# Designing a nanobody against a DUF4031 protein

The target is a DUF4031 domain-containing protein from Micrococcales, and the sequence here may represent one domain of it.

Target sequence: MTVYVDNAYIPAKVRSGSFVHDSRWCHMTADSTEELITFAVGLGLQPKYIQHRGTWKEHFDVTESKRRLAVTKGAVEVSYRDHVMAMAQRRTTDSGTKDKKSVEPQTPQ

Starting nanobody: DVQLVESGGGVVQPGGSLRLSCVASGYTSLINIMGWYRQAPGKEREKVAHITRQGYTSYADSAKGRFTISRDESKNTVYLQMNSLRPEDTAAYYCRARTIFSEYGYWGQGTLVTVSS

The predicted pose of the binder on its target:
């Protein structure tokens, strides 16, 4: 299972009662939809907040605090640029090469 | 294709140090995450450390404070500095290089580290 969080830190305003707070949001993805949802639930996110489910853009938006928690729970930190590039590559490989896995090495001779 | 060539394994006494190197060559443009795994006799392979292209690191608990992963992007090389080695660090050490999303990942053939008195 591998989950990724980026460093997008996209500004947004969040309403809390009568106040509006500045917030910054990052993206969280995973190797599969199931892994992404399971991990997000473990962070206290509801499955219904998944974005673009089933597509190459599939992700959750996470606040800075949820991002930090994700990292302590094993999410791999990646740059926003690298994250976007990897998602774009995922789109172009879905037509023919999607399910290739790394080959496990044997004990060295 | 990506090829990984490991070096730096050997036999050392407890408390000693070794530095492992892994050079990646070939079509490395999509490789983001490089790291080290190890497998002791009779045990499952476990992650030791990884480093991303942007320099984010992660360590297994067994490695924290003793091992340091580093990366020279200009040479497509990742290093594992292993200090304060213990007999339980004895294992075959494998370099791994992978994409984000693990769809394109590669393993080296491994280098043997033996820590014994």

The site combines strand residues Tyr4, Thr29 and Ala30, a helical surface from Asp82 to Thr93, and loops carrying Asp31 and Val76 to Ser79. Both chains are numbered sequentially, without an antibody numbering scheme. All complexes are computer models, and all binding outcomes are predictions drawn from them.

At the start, the binder's CDR3 loop sets Ile100 and Phe101 against the strands and helical surface, while its Arg98 hydrogen-bonds to target Tyr4. In CDR2, Tyr56 lies along target Glu77 and Val78, and Arg53 forms a salt bridge with target Asp82. Each trial mutates the best design so far, called the parent sequence.

## Trial 1

Together, Y56V, F101Y and S102R are predicted to impair binding. They shrink a CDR2 contact, add a hydroxyl to the central CDR3 ring and put a positive charge beside it. The variant has no reliable modeled placement, so contacts cannot explain the result. The starting design remains the parent sequence.

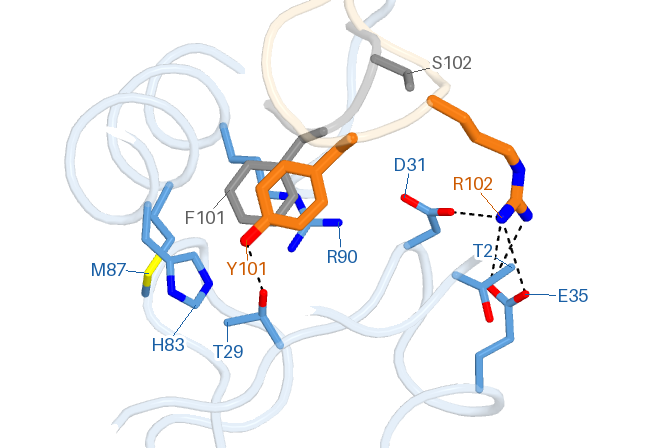
F101Y and S102R near Thr29, Asp31 and His83, with old side chains gray, new ones orange and target residues blue. Each close-up shows one of several predicted models, with close polar atoms joined by dashes; the text counts only contacts that most of the models share.

## Trial 2

L30R, F101Y, S102R and Y104R are expected to enhance affinity, and all are carried forward. Binder Tyr101 keeps phenylalanine's packing against target Tyr4, Thr29, Ala30, Ala86, Met87 and Arg90, and adds hydrogen bonds to Thr29 and His83. A mostly nonpolar surface with polar partners at its edge plausibly suits tyrosine.

Binder Arg30 hydrogen-bonds to target Gln89, Arg102 bonds to target Thr2 and Asp31, and Arg104 makes no lasting contact. Since F101Y and S102R also appear in trial 1, their accompanying mutations evidently matter.

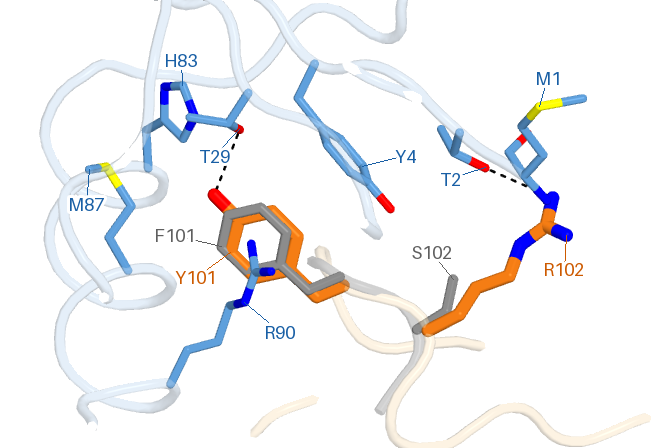
F101Y and S102R with target Thr2, Tyr4, Thr29 and His83.

## Trial 3

With R30S, R53H and Y101L, computed binding goes down sharply. Binder Leu101 keeps much of the nonpolar packing but cannot supply tyrosine's hydrogen bonds to target Thr29 and His83. Ser30 also gives up the bond to target Gln89. These losses may outweigh the new bond from His53 to target Asp82. The parent sequence stays.

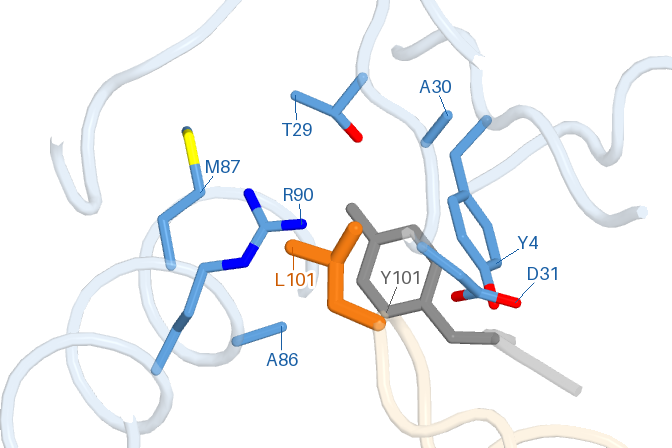
Y101L among target Tyr4, Thr29, Ala86 and Met87.

## Trial 4

The predicted effect of R53S, Q54S and R98K is positive, making this the new parent sequence. Binder Arg53 has only been grazing target Asp82, whereas both serines hydrogen-bond to it, and Ser54 also bonds to target Ser79. Short hydroxyl side chains seem to fit this close approach. Binder Lys98 keeps the bond to target Tyr4 and gains a salt bridge with Asp31. Either loop could account for the gain.

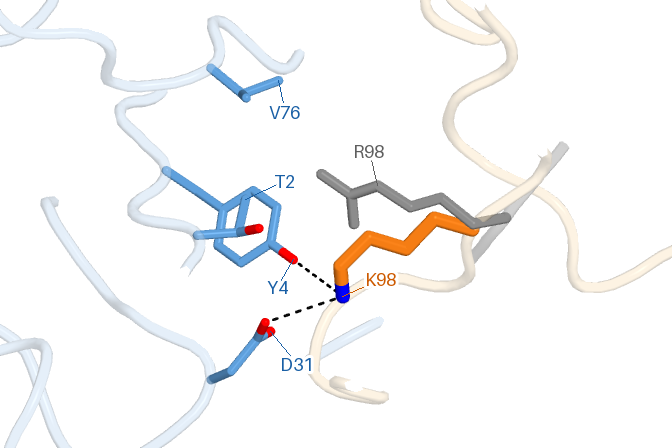
R98K beside target Thr2, Tyr4 and Asp31.

## Trial 5

S53T, S54K, Y56L and E103R are predicted to be strongly deleterious. The binder adopts a different pose, losing both serines' bonds to target Asp82, and Leu56 leaves target Glu77 and Val78. Lys54 gains a salt bridge with target Glu77, apparently too little compensation. Binder Arg103 trades glutamate's like-charge neighbor, target Glu35, for another, target Arg90. Nothing is kept.

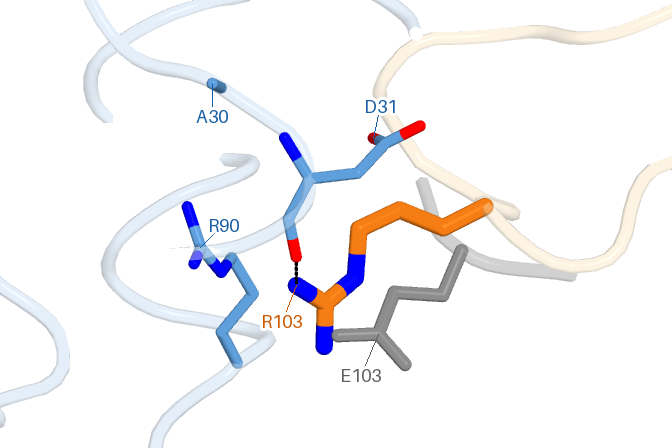
E103R near target Asp31 and Arg90, with the old binder laid onto the new pose.

## Trial 6

Combining S53L, Y56L and E103I is expected to reduce affinity greatly. Binder Leu56 still packs along target Glu77 to Ser79, but Leu53 cannot hydrogen-bond to target Asp82, and Ile103 hardly reaches target Asp31. The pose shifts, and binder Tyr101 loses its bonds to target Tyr4 and His83. Those combined polar losses may explain the drop, and the parent sequence stands.

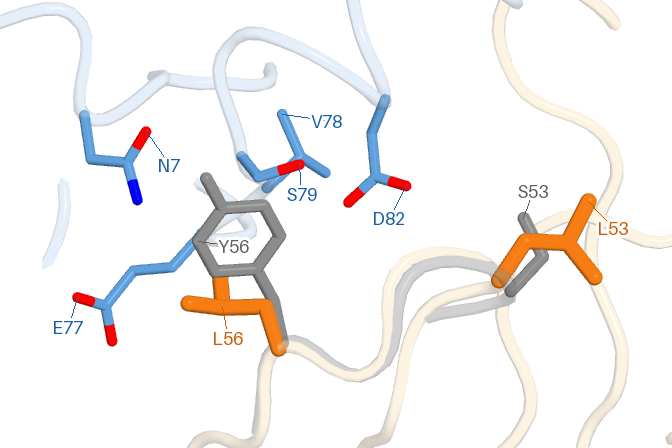
Y56L and S53L near target Glu77, Val78 and Asp82, with the old binder laid onto the new pose.

## Trial 7

For S54E, Y56Q and Y101W, the predicted effect is strongly negative. No dependable pose emerges, so explanations are tentative. Binder Glu54 would bring negative charge toward target Asp82, Gln56 removes a packing ring, and Trp101 is bulkier than tyrosine and lacks its hydroxyl. All are discarded.

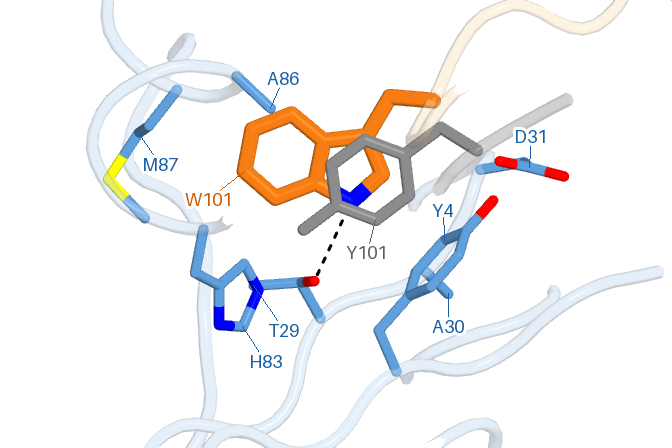
Y101W with target Tyr4, Thr29, His83 and Met87.

## Trial 8

Computed binding goes down steeply with H50E, Y56W, Y101R and R102K. The model cannot place this binder with confidence. Charges replace binder His50, which rests on target Val76, and Tyr101, which lies against target Met87 and Arg90. Both settings could be unfavorable for those charges, though no mutation is isolated. The parent sequence is unchanged.

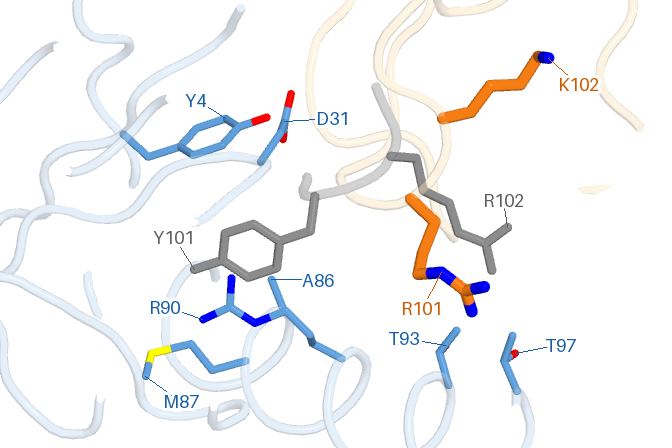
Y101R and R102K near target Tyr4, Asp31 and Arg90, with the variant laid onto the earlier pose.

## Trial 9

R30S, S54L and Y56F are predicted to impair binding severely. The two CDR2 mutations preserve some packing but remove hydroxyls: binder Leu54 loses the bonds to target Ser79 and Asp82, and Phe56 loses the bond to target Asn7. Ser30 gives up only a faint touch on target Gln89, so the lost hydrogen bonds are the likelier cause. None is carried forward.

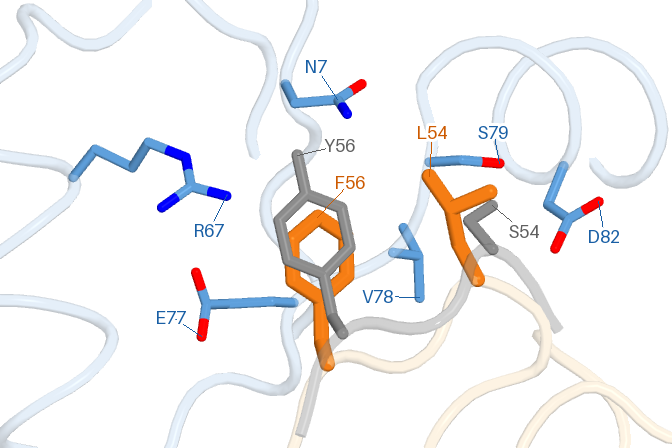
Y56F and S54L with target Asn7, Glu77, Ser79 and Asp82.

## Trial 10

A large reduction in affinity is expected from S54T, Y56M and Y101N. The pose shifts, yet binder Thr54 keeps serine's hydrogen bonds and Met56 packs along target Glu77 to Ser79. Asn101 still bonds to target Thr29 but loses the packing on Ala30, Ala86, Met87 and Arg90. This suggests that a hydrogen bond cannot substitute for the ring's broad surface. The parent sequence remains.

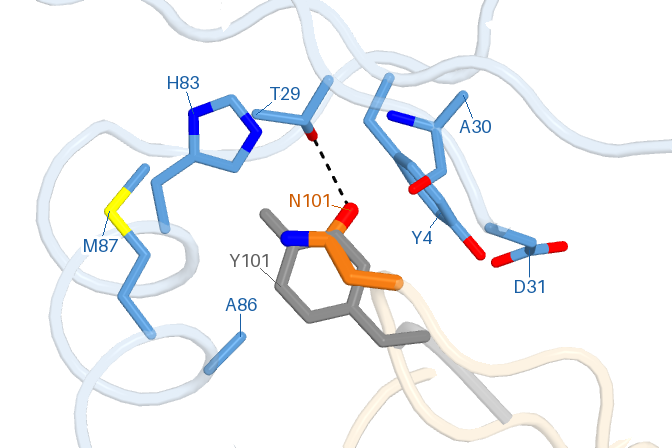
Y101N among target Tyr4, Thr29, Ala86 and Met87.

## Trial 11

T52S, S54N, I100T and E103D have a strongly negative predicted effect. The pose is too uncertain to read contacts from. One possible cost is putting a smaller, polar threonine where binder Ile100 packs against target Tyr4, Val78 and Ala86. The set is dropped.

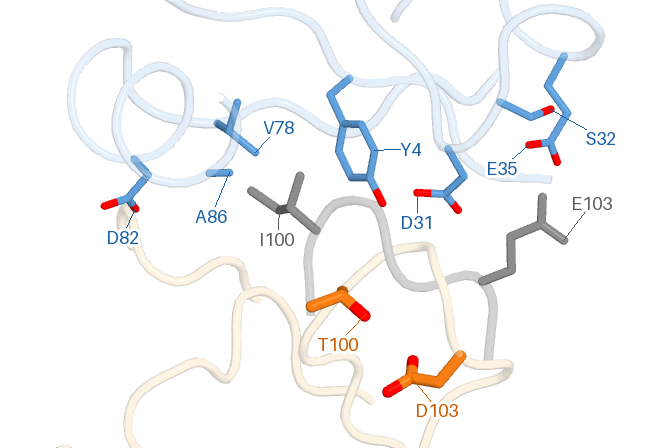
I100T and E103D near target Tyr4, Asp31 and Val78, with the variant laid onto the earlier pose.

## Trial 12

Y56V, T99R, I100M and E103S are predicted to be beneficial, and the variant becomes the parent sequence. Binder Met100 keeps isoleucine's nonpolar partners, and Ser103 removes a negative charge near target Glu35, plausibly easing repulsion. Arg99 only brushes target Thr93.

Binder Val56 packs along target Glu77 to Ser79 without the bond to Asn7, so that bond appears dispensable, and Y56V is tolerated in this setting despite trial 1. As the pose shifts, binder Thr52 takes over from Ser53 in bonding to target Asp82, and Ile33 moves onto target Tyr4.

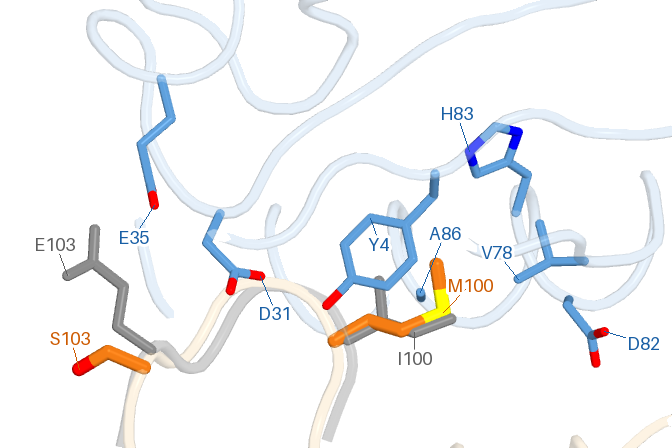
I100M and E103S with target Tyr4, Asp31, Glu35 and Val78.

## Trial 13

With T52S, M100L and R102K, computed binding goes down substantially. Binder Ser52 still bonds to target Asp82, but both it and Leu100 lose contact with target Val78. Binder Ile33 also leaves target Tyr4, while Lys102 stays peripheral. Thinner nonpolar packing may explain why such conservative mutations fare poorly. The parent sequence is retained.

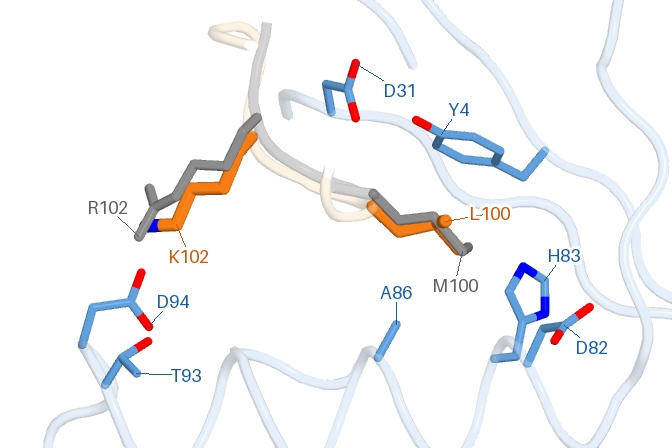
M100L and R102K near target Tyr4, Asp31 and Ala86.

## Trial 14

M100A, Y101K, R102H and S103N are expected to reduce affinity drastically. No trustworthy complex is obtained. The binder probably suffers from losing the methionine and tyrosine that together cover target Tyr4, Val78, Ala86 and Met87. These mutations are not kept.

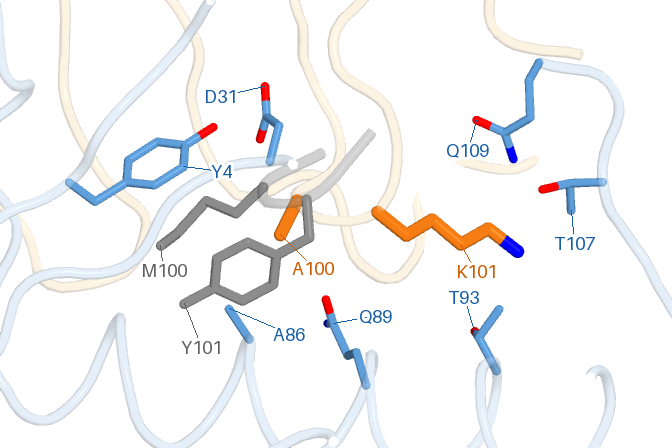
Y101K and M100A near target Tyr4 and Ala86, with the variant laid onto the earlier pose.

## Trial 15

The combination T52N, S53D, R102T and Y106R is predicted to impair binding. Binder Asn52 bonds to target Asp82 but no longer packs on Val78, and Asp53 adds negative charge to the loop facing Asp82. The pose shifts and binder Ser54 loses its bond to target Ser79. Thr102 and Arg106 make little or no contact, pointing to CDR2 as the likelier cause. The parent sequence holds.

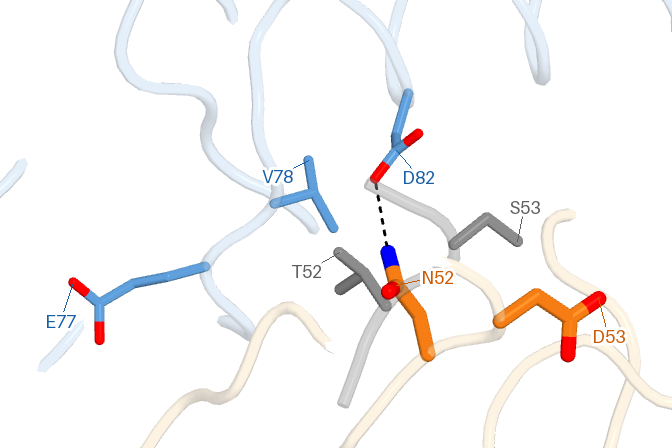
T52N and S53D beside target Glu77, Val78 and Asp82.

## Trial 16

H50R, T52R and K98R are predicted to be highly deleterious and are not adopted. There is no credible pose to interpret. Long arginines at binder positions 50 and 52 might crowd target Val76 and Val78. Arg98 is a less obvious suspect, since earlier designs accommodate it.

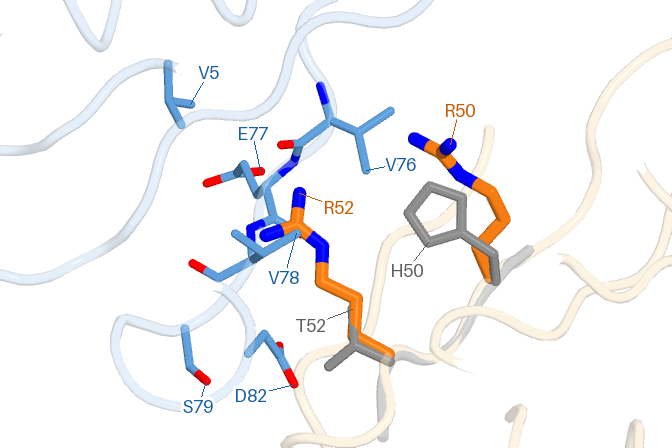
T52R and H50R near target Val76, Val78 and Asp82, with the variant laid onto the earlier pose.

## What this target wants

The best design comes from trial 12 and also carries the mutations of trials 2 and 4. Its interface is modeled with confidence, and its predicted binding is far better than the starting design's.

Final nanobody: DVQLVESGGGVVQPGGSLRLSCVASGYTSRINIMGWYRQAPGKEREKVAHITSSGVTSYADSAKGRFTISRDESKNTVYLQMNSLRPEDTAAYYCRAKRMYRSRGYWGQGTLVTVSS

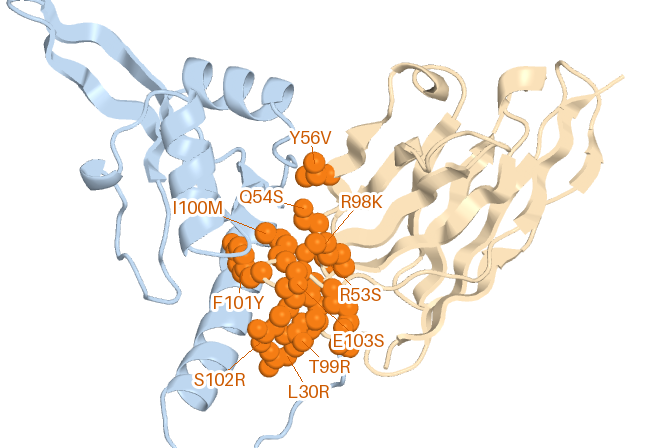
The final complex, with the target pale blue, the binder pale orange and side chains that differ from the start as orange spheres.

The predictions favor a packed CDR3 core. Binder Tyr101 spans the target's strands and helical surface while hydrogen-bonding to Thr29, and methionine or isoleucine at binder position 100 covers target Tyr4, Val78 and Ala86. Binder Lys98 links target Tyr4 and Asp31, and the best design has a small, neutral serine at 103.

In CDR2, the predictions favor short hydroxyl side chains, with Thr52 and Ser54 bonding to target Asp82. Binder His50 and a valine or tyrosine at 56 pack along the target loop from Val76. In CDR1, Arg30 and Asn32 meet target Gln89, and Ile33 rests on target Tyr4.

The models argue against replacing Tyr101, shrinking position 100, losing the packing on target Val78, or placing acidic or bulky side chains in CDR2 opposite target Asp82. Because every trial combines mutations, these preferences are inferences from whole designs.